Side-chain replacements in a minibinder against a bacterial toxin

A tyrosine sat at the very end of the target, a bacterial toxin, offering an aromatic ring at the tip of a highly charged tail. The rest of the site included strands bearing both hydrophobic and acidic side chains, a short helix and a loop with neighbouring leucines.

Target sequence: MTRKIRFTRNARKHKIGQTHALFVIENNEPLRMPGLLDCESKLLWIGVDDRGLELEIMGIESADEIFLIHVMPTAFIKRGRDEY

Starting binder, 93 residues: MSERELLRKFFDRRFKFKSEKQANERFNLFLQLLETLRETKNIEEFNKKLDGFSLDELKFIYSIIKFIGSYFLSDSNASEIAEYLEKRIKELQ

This is the structural model for those sequences.
Amino acid sequence: MTRKIRFTRNARKHKIGQTHALFVIENNEPLRMPGLLDCESKLLWIGVDDRGLELEIMGIESADEIFLIHVMPTAFIKRGRDEY
Amino acid sequence: MSERELLRKFFDRRFKFKSEKQANERFNLFLQLLETLRETKNIEEFNKKLDGFSLDELKFIYSIIKFIGSYFLSDSNASEIAEYLEKRIKELQ
């Protein structure tokens, strides 16, 4: 796949260098979160980067581009609710 | 990593349960929700399918929509579905 990957402002929020995110994308197959109810499809990667840090990455797939909207260490994910 | 395994990892990071049995049941409910969304073409049709769930299941589906809905729904769709769920939950209580 030679689609262009673009980093949005939100994807840069946690200041993960682009090469680390690209490493995860290149070495893992994404889960396609279906484009439900006419929403755009989203791609989800989870994998360990070249430094050993596990990242979660989400992108929006467009015709010839993928816009990354989320790049975050999995350790930063907010925990679930106490009631569960 | 398979699709199911990736989804389970995603799910487990966001929801904690008292037992593995409950976690498995709630994950299966999450998968049913995604499949239902994939099978429907509009919110009206989807909301009608929500009527097939129990009160307890609807409460958890509401939590899914509120906390992780942005990963698979637009903000407007998530809000509209959440409103319907609030109404249905109130009706069944």

All structures and binding effects here were predicted by computer, not measured in a laboratory. Each variant was made from the best binder so far, called the working design, and compared with it.

When L to H at position 37 and F to H at position 72 were introduced, predicted binding became far looser. Binder L37 had rested against target L36 and L37, and binder F72 against target M33 and L36. Polar histidines probably suited this greasy patch poorly, though the variant could not be placed reliably enough to read its contacts. It was dropped.

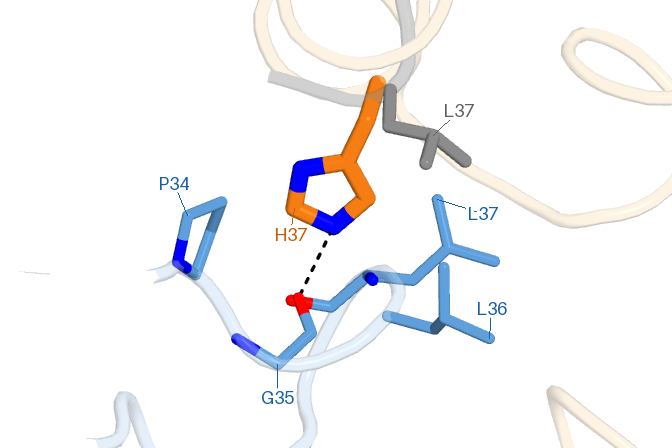
L to H at position 37, with the old side chain gray, the new one orange and target P34, G35, L36 and L37 blue. Each close-up shows one of several predicted models, with close polar atoms joined by dashes; the discussion ignores those that don't recur across predictions.

F to E at position 67 and Y to V at position 71: no real change in predicted binding. Binder F67 had lacked a steady partner, and glutamate only grazed target G80. Valine kept the tyrosine's contact with target M58 and added M33 and a backbone hydrogen bond to K42, perhaps offsetting its smaller size. Neither replacement was kept.

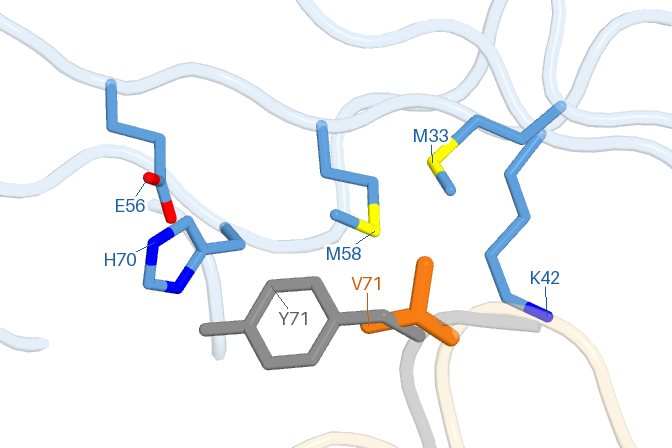
Y to V at position 71, with target M33, K42, E56, M58 and H70.

Computed against the working design, F to M at position 15 with F to Y at position 17 was flat for binding. Binder F15 had brushed target G80, and F17 had leaned on target Y84. Neither new side chain found a lasting partner, suggesting that those contacts mattered little. The starting design remained.

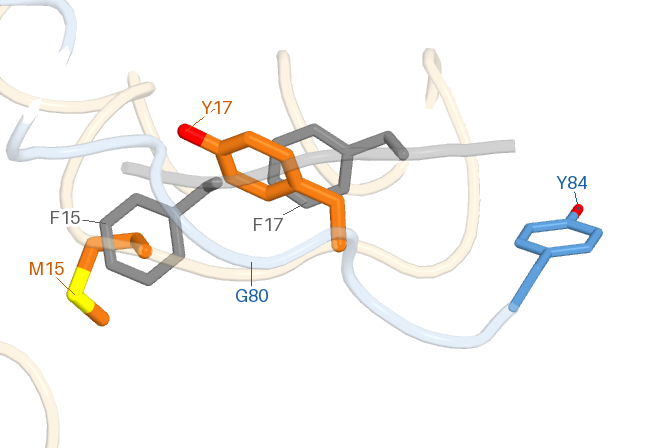
F to M at position 15 and F to Y at position 17, with target G80 and Y84.

Introduced into the working design, F to Y at position 17 and L to F at position 34 produced no net change in predicted binding. Position 17 again lost target Y84. Binder F34 reached target M33 and P34, where leucine had only skimmed L36, but contacts with target L37 slipped elsewhere. Gains and losses may have cancelled, and the variant was set aside.

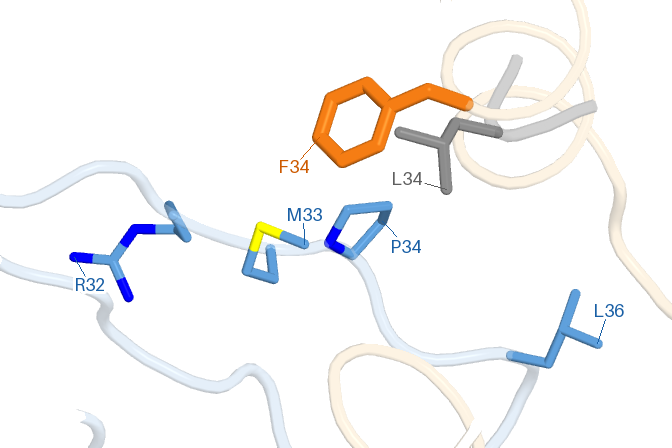
L to F at position 34, with target R32, M33, P34 and L36.

The binder was modified through L to R at position 6 and R to H at position 14, and its predicted affinity rose. Position 6 traded hydrophobic contact with target L31 and I46 for a salt bridge to E29. Histidine replaced arginine's salt bridge to target E56 with a hydrogen bond, retaining I77 and the backbone bond to G80. The new charge pair, the more compact histidine or both could have helped. Both were carried forward.

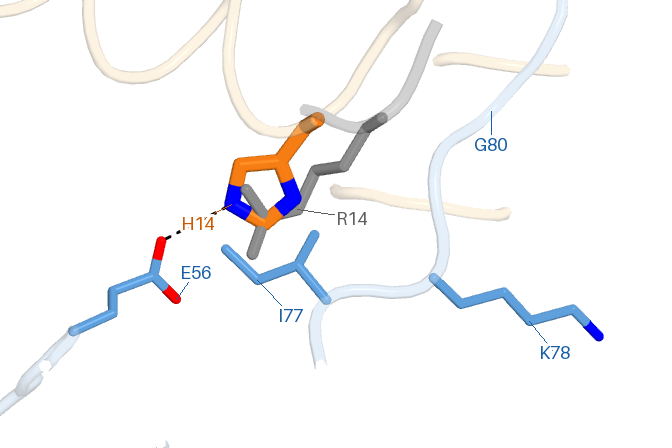
R to H at position 14, with target E56, I77, K78 and G80.

With F to G at position 15 and N to S at position 77, modelled binding stayed steady. Glycine gave up the ring's contact with target G80, while position 77 moved its hydrogen bond from the backbone of target L37 to E40. Neither original side chain seemed essential, and the working design stood.

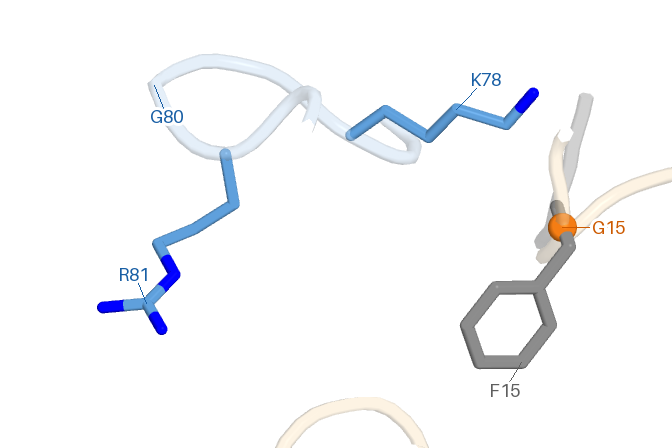
F to G at position 15, with target K78, G80 and R81.

R to I at position 13 and N to S at position 77: a far better predicted binder. Arginine had touched target I46 and paired with E54, whereas isoleucine nestled among I46, T74 and I77. Serine lost asparagine's hydrogen bond to target L37. A better hydrophobic fit at position 13 seemed the likelier cause, since serine had just appeared in a neutral variant, but isoleucine was never tested alone. This became the working design.

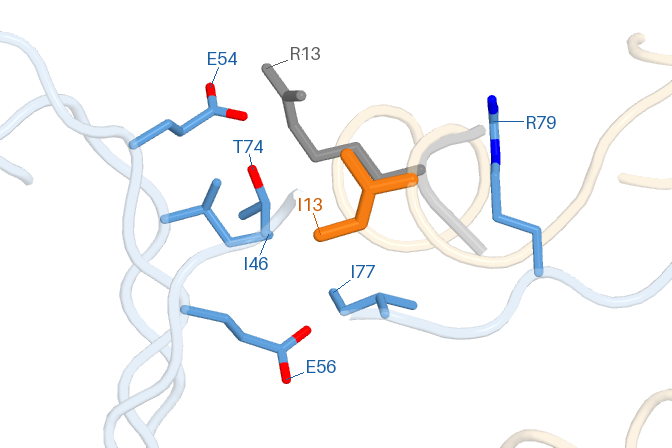
R to I at position 13, with target I46, E54, T74 and I77.

Compared with that design, R to H at position 6 plus H to Y at position 14 was strongly negative for computed binding. Binder H6 kept target L31 but lost the salt bridge to E29 and a hydrogen bond to the P30 backbone. Tyrosine still bonded to target E56 but lost the backbone link to G80. Lost charge or added bulk might have been responsible, and both replacements were discarded.

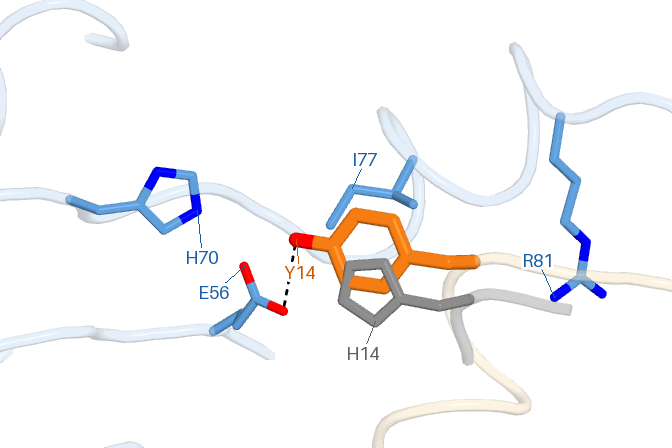
H to Y at position 14, with target E56, H70, I77 and R81.

Placed in the working design, F to T at position 10 and K to Q at position 59 produced a large loss in predicted binding. Binder F10 had spanned target M33, L44 and I46; threonine no longer reached M33 and probably left this hydrophobic surface poorly covered. Glutamine also lost lysine's contact with target Y84, so the blame could not be separated. Neither was retained.

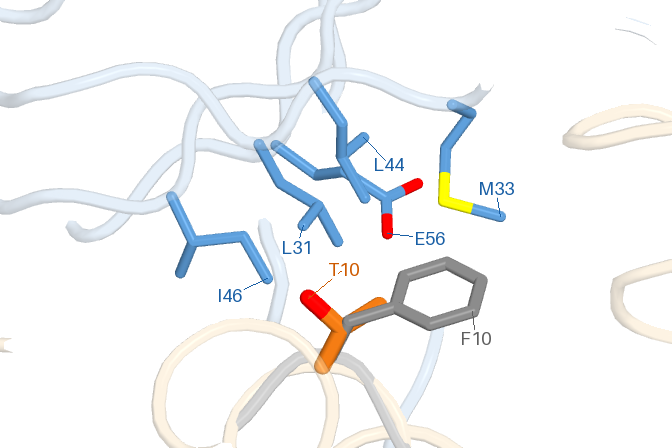
F to T at position 10, with target L31, M33, L44 and I46.

After F to I at position 15 and F to L at position 72, expected affinity held steady. Position 15 lost target G80 but kept its backbone bond to R79. Binder F72 had lain against target M33 and L36, which leucine only brushed. The contacts did not explain why this cost so little. The working design was unchanged.

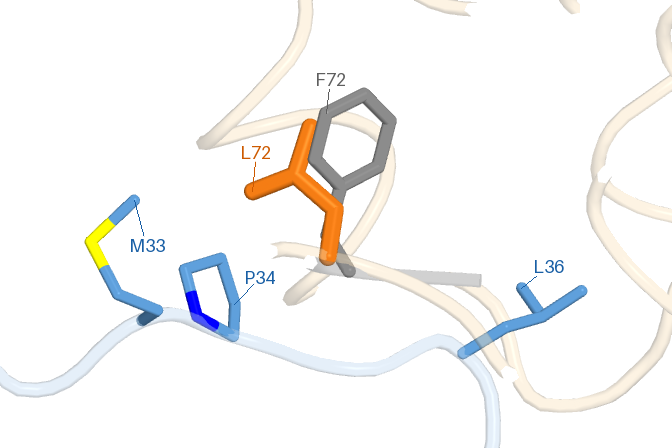
F to L at position 72, with target M33, P34 and L36.

Introducing L to V at position 73 and I to Y at position 81 gave looser predicted binding. Binder L73 had covered target L36 and L37. Valine left them, and binder Y81 took them up, where isoleucine had hardly reached. The whole binder also shifted, suggesting that tyrosine was an imperfect stand-in. The variant was rejected.

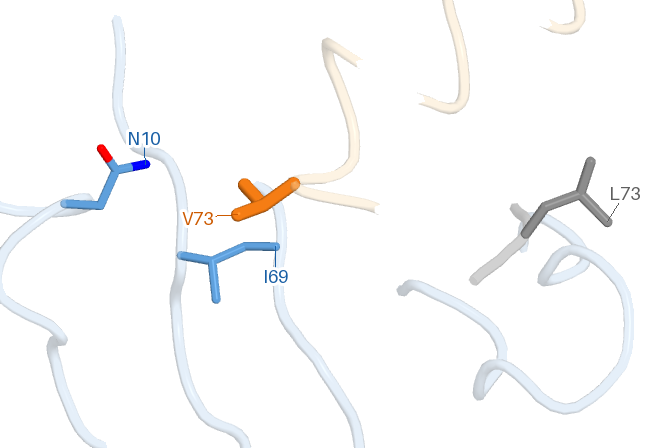
L to V at position 73, with the old binder overlaid on the new pose and target N10 and I69 drawn.

I to Y at position 13 and H to F at position 14: a far worse binder in the prediction. Tyrosine gained a hydrogen bond to target E54 but lost isoleucine's contact with I77. Phenylalanine stayed against target I77 but could not reproduce histidine's hydrogen bond to E56. The rings may have been too bulky here, and neither was kept.

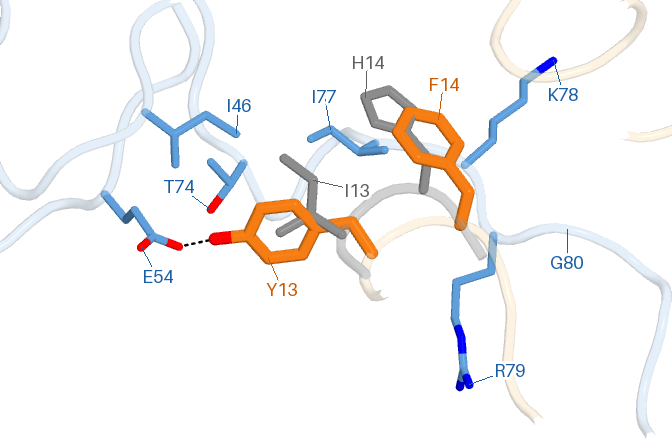
I to Y at position 13 and H to F at position 14, with target I46, E54, T74 and I77.

Set against the working design, H to R at position 14 with K to S at position 16 came out negative for computed binding. Arginine restored the salt bridge to target E56. Serine removed a positive charge near target R81 and exchanged a backbone bond to G80 for a hydrogen bond to R79. These reasonable-looking contacts left the loss unexplained, though it fitted the earlier gain when histidine came in. The variant was dropped.

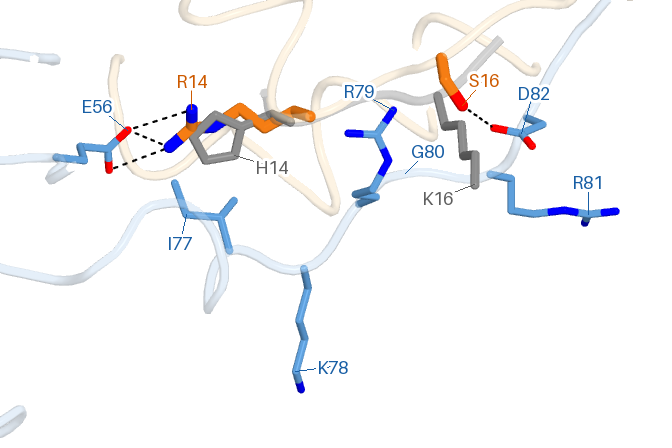
H to R at position 14 and K to S at position 16, with target E56, I77, R79, G80 and R81.

Built into the working design, K to W at position 9 and Y to M at position 71 made no net difference to modelled binding. Tryptophan lay against target I46 and E54 without lysine's salt bridge. Methionine kept target M58 but lost tyrosine's contacts with L44 and E56. Both positions appeared tolerant, and the working design stayed.

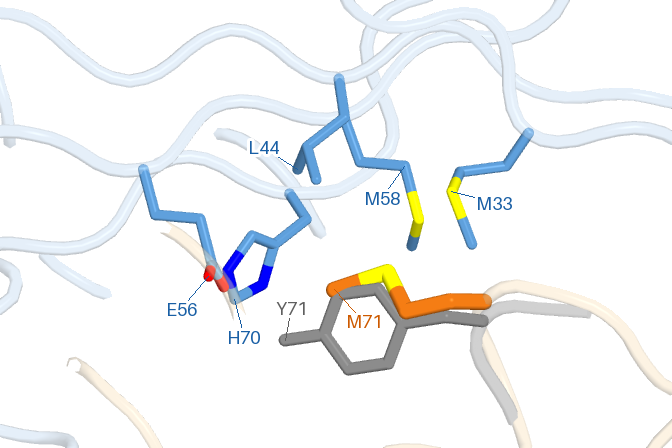
Y to M at position 71, with target M33, L44, E56 and M58.

The binder received I to E at position 13 and H to E at position 14, and its predicted affinity fell sharply. Both glutamates engaged target R79, abandoning the earlier contacts with I46, T74, I77 and E56. Negative charges probably fitted badly on a hydrophobic patch beside target E54 and E56. Neither went forward.

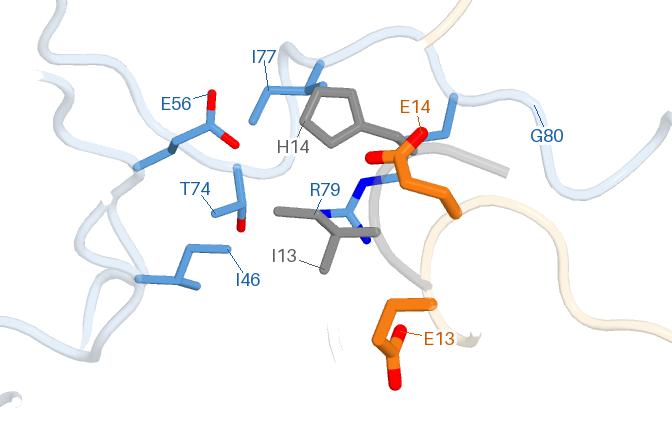
I to E at position 13 and H to E at position 14, with target I46, E56, I77 and R79.

When E to W at position 3 and F to R at position 67 were introduced, predicted binding tightened. Tryptophan kept glutamate's contact with target L31 and added a hydrogen bond to the R32 backbone. Binder F67 had rested on target R79 and G80; arginine instead touched R81 and hydrogen-bonded to the backbones of I77 and G80. Either new donor might have helped, and both were kept.

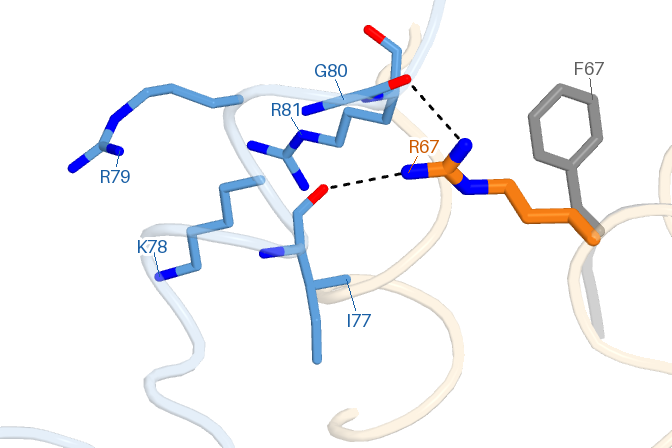
F to R at position 67, with target I77, R79, G80 and R81.

That variant was the best overall, predicted to bind far better than the start. It carried W3, R6, I13, H14, R67 and S77.

Final sequence: MSWRERLRKFFDIHFKFKSEKQANERFNLFLQLLETLRETKNIEEFNKKLDGFSLDELKFIYSIIKRIGSYFLSDSSASEIAEYLEKRIKELQ

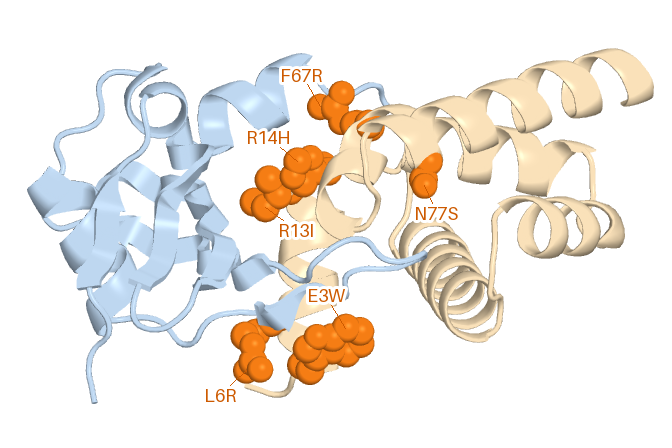
The final complex, with the target pale blue, the binder pale orange and side chains that differ from the start as orange spheres.

The predictions favored a binder whose first helix laid hydrophobic side chains across the target: L7 on target L31 and M33, a large ring at position 10 over target M33, L44 and I46, and a compact, branched residue at 13 among target I46, T74 and I77. Binder L37, F72 and L73 covered the target's leucine loop.

Around that core, they favored well-placed polar groups: arginine at 6 for target E29, histidine at 14 for target E56, and donors at 3 and 67 for the target backbone. Binder positions 9, 15, 17 and 71 tolerated change, and 72 accepted leucine.

Because replacements came in pairs, the warnings applied to combinations. The predictions disfavored glutamates or larger rings at both 13 and 14, histidines facing the leucine loop, and variants that shrank 10 or 73 or gave up R6 or H14.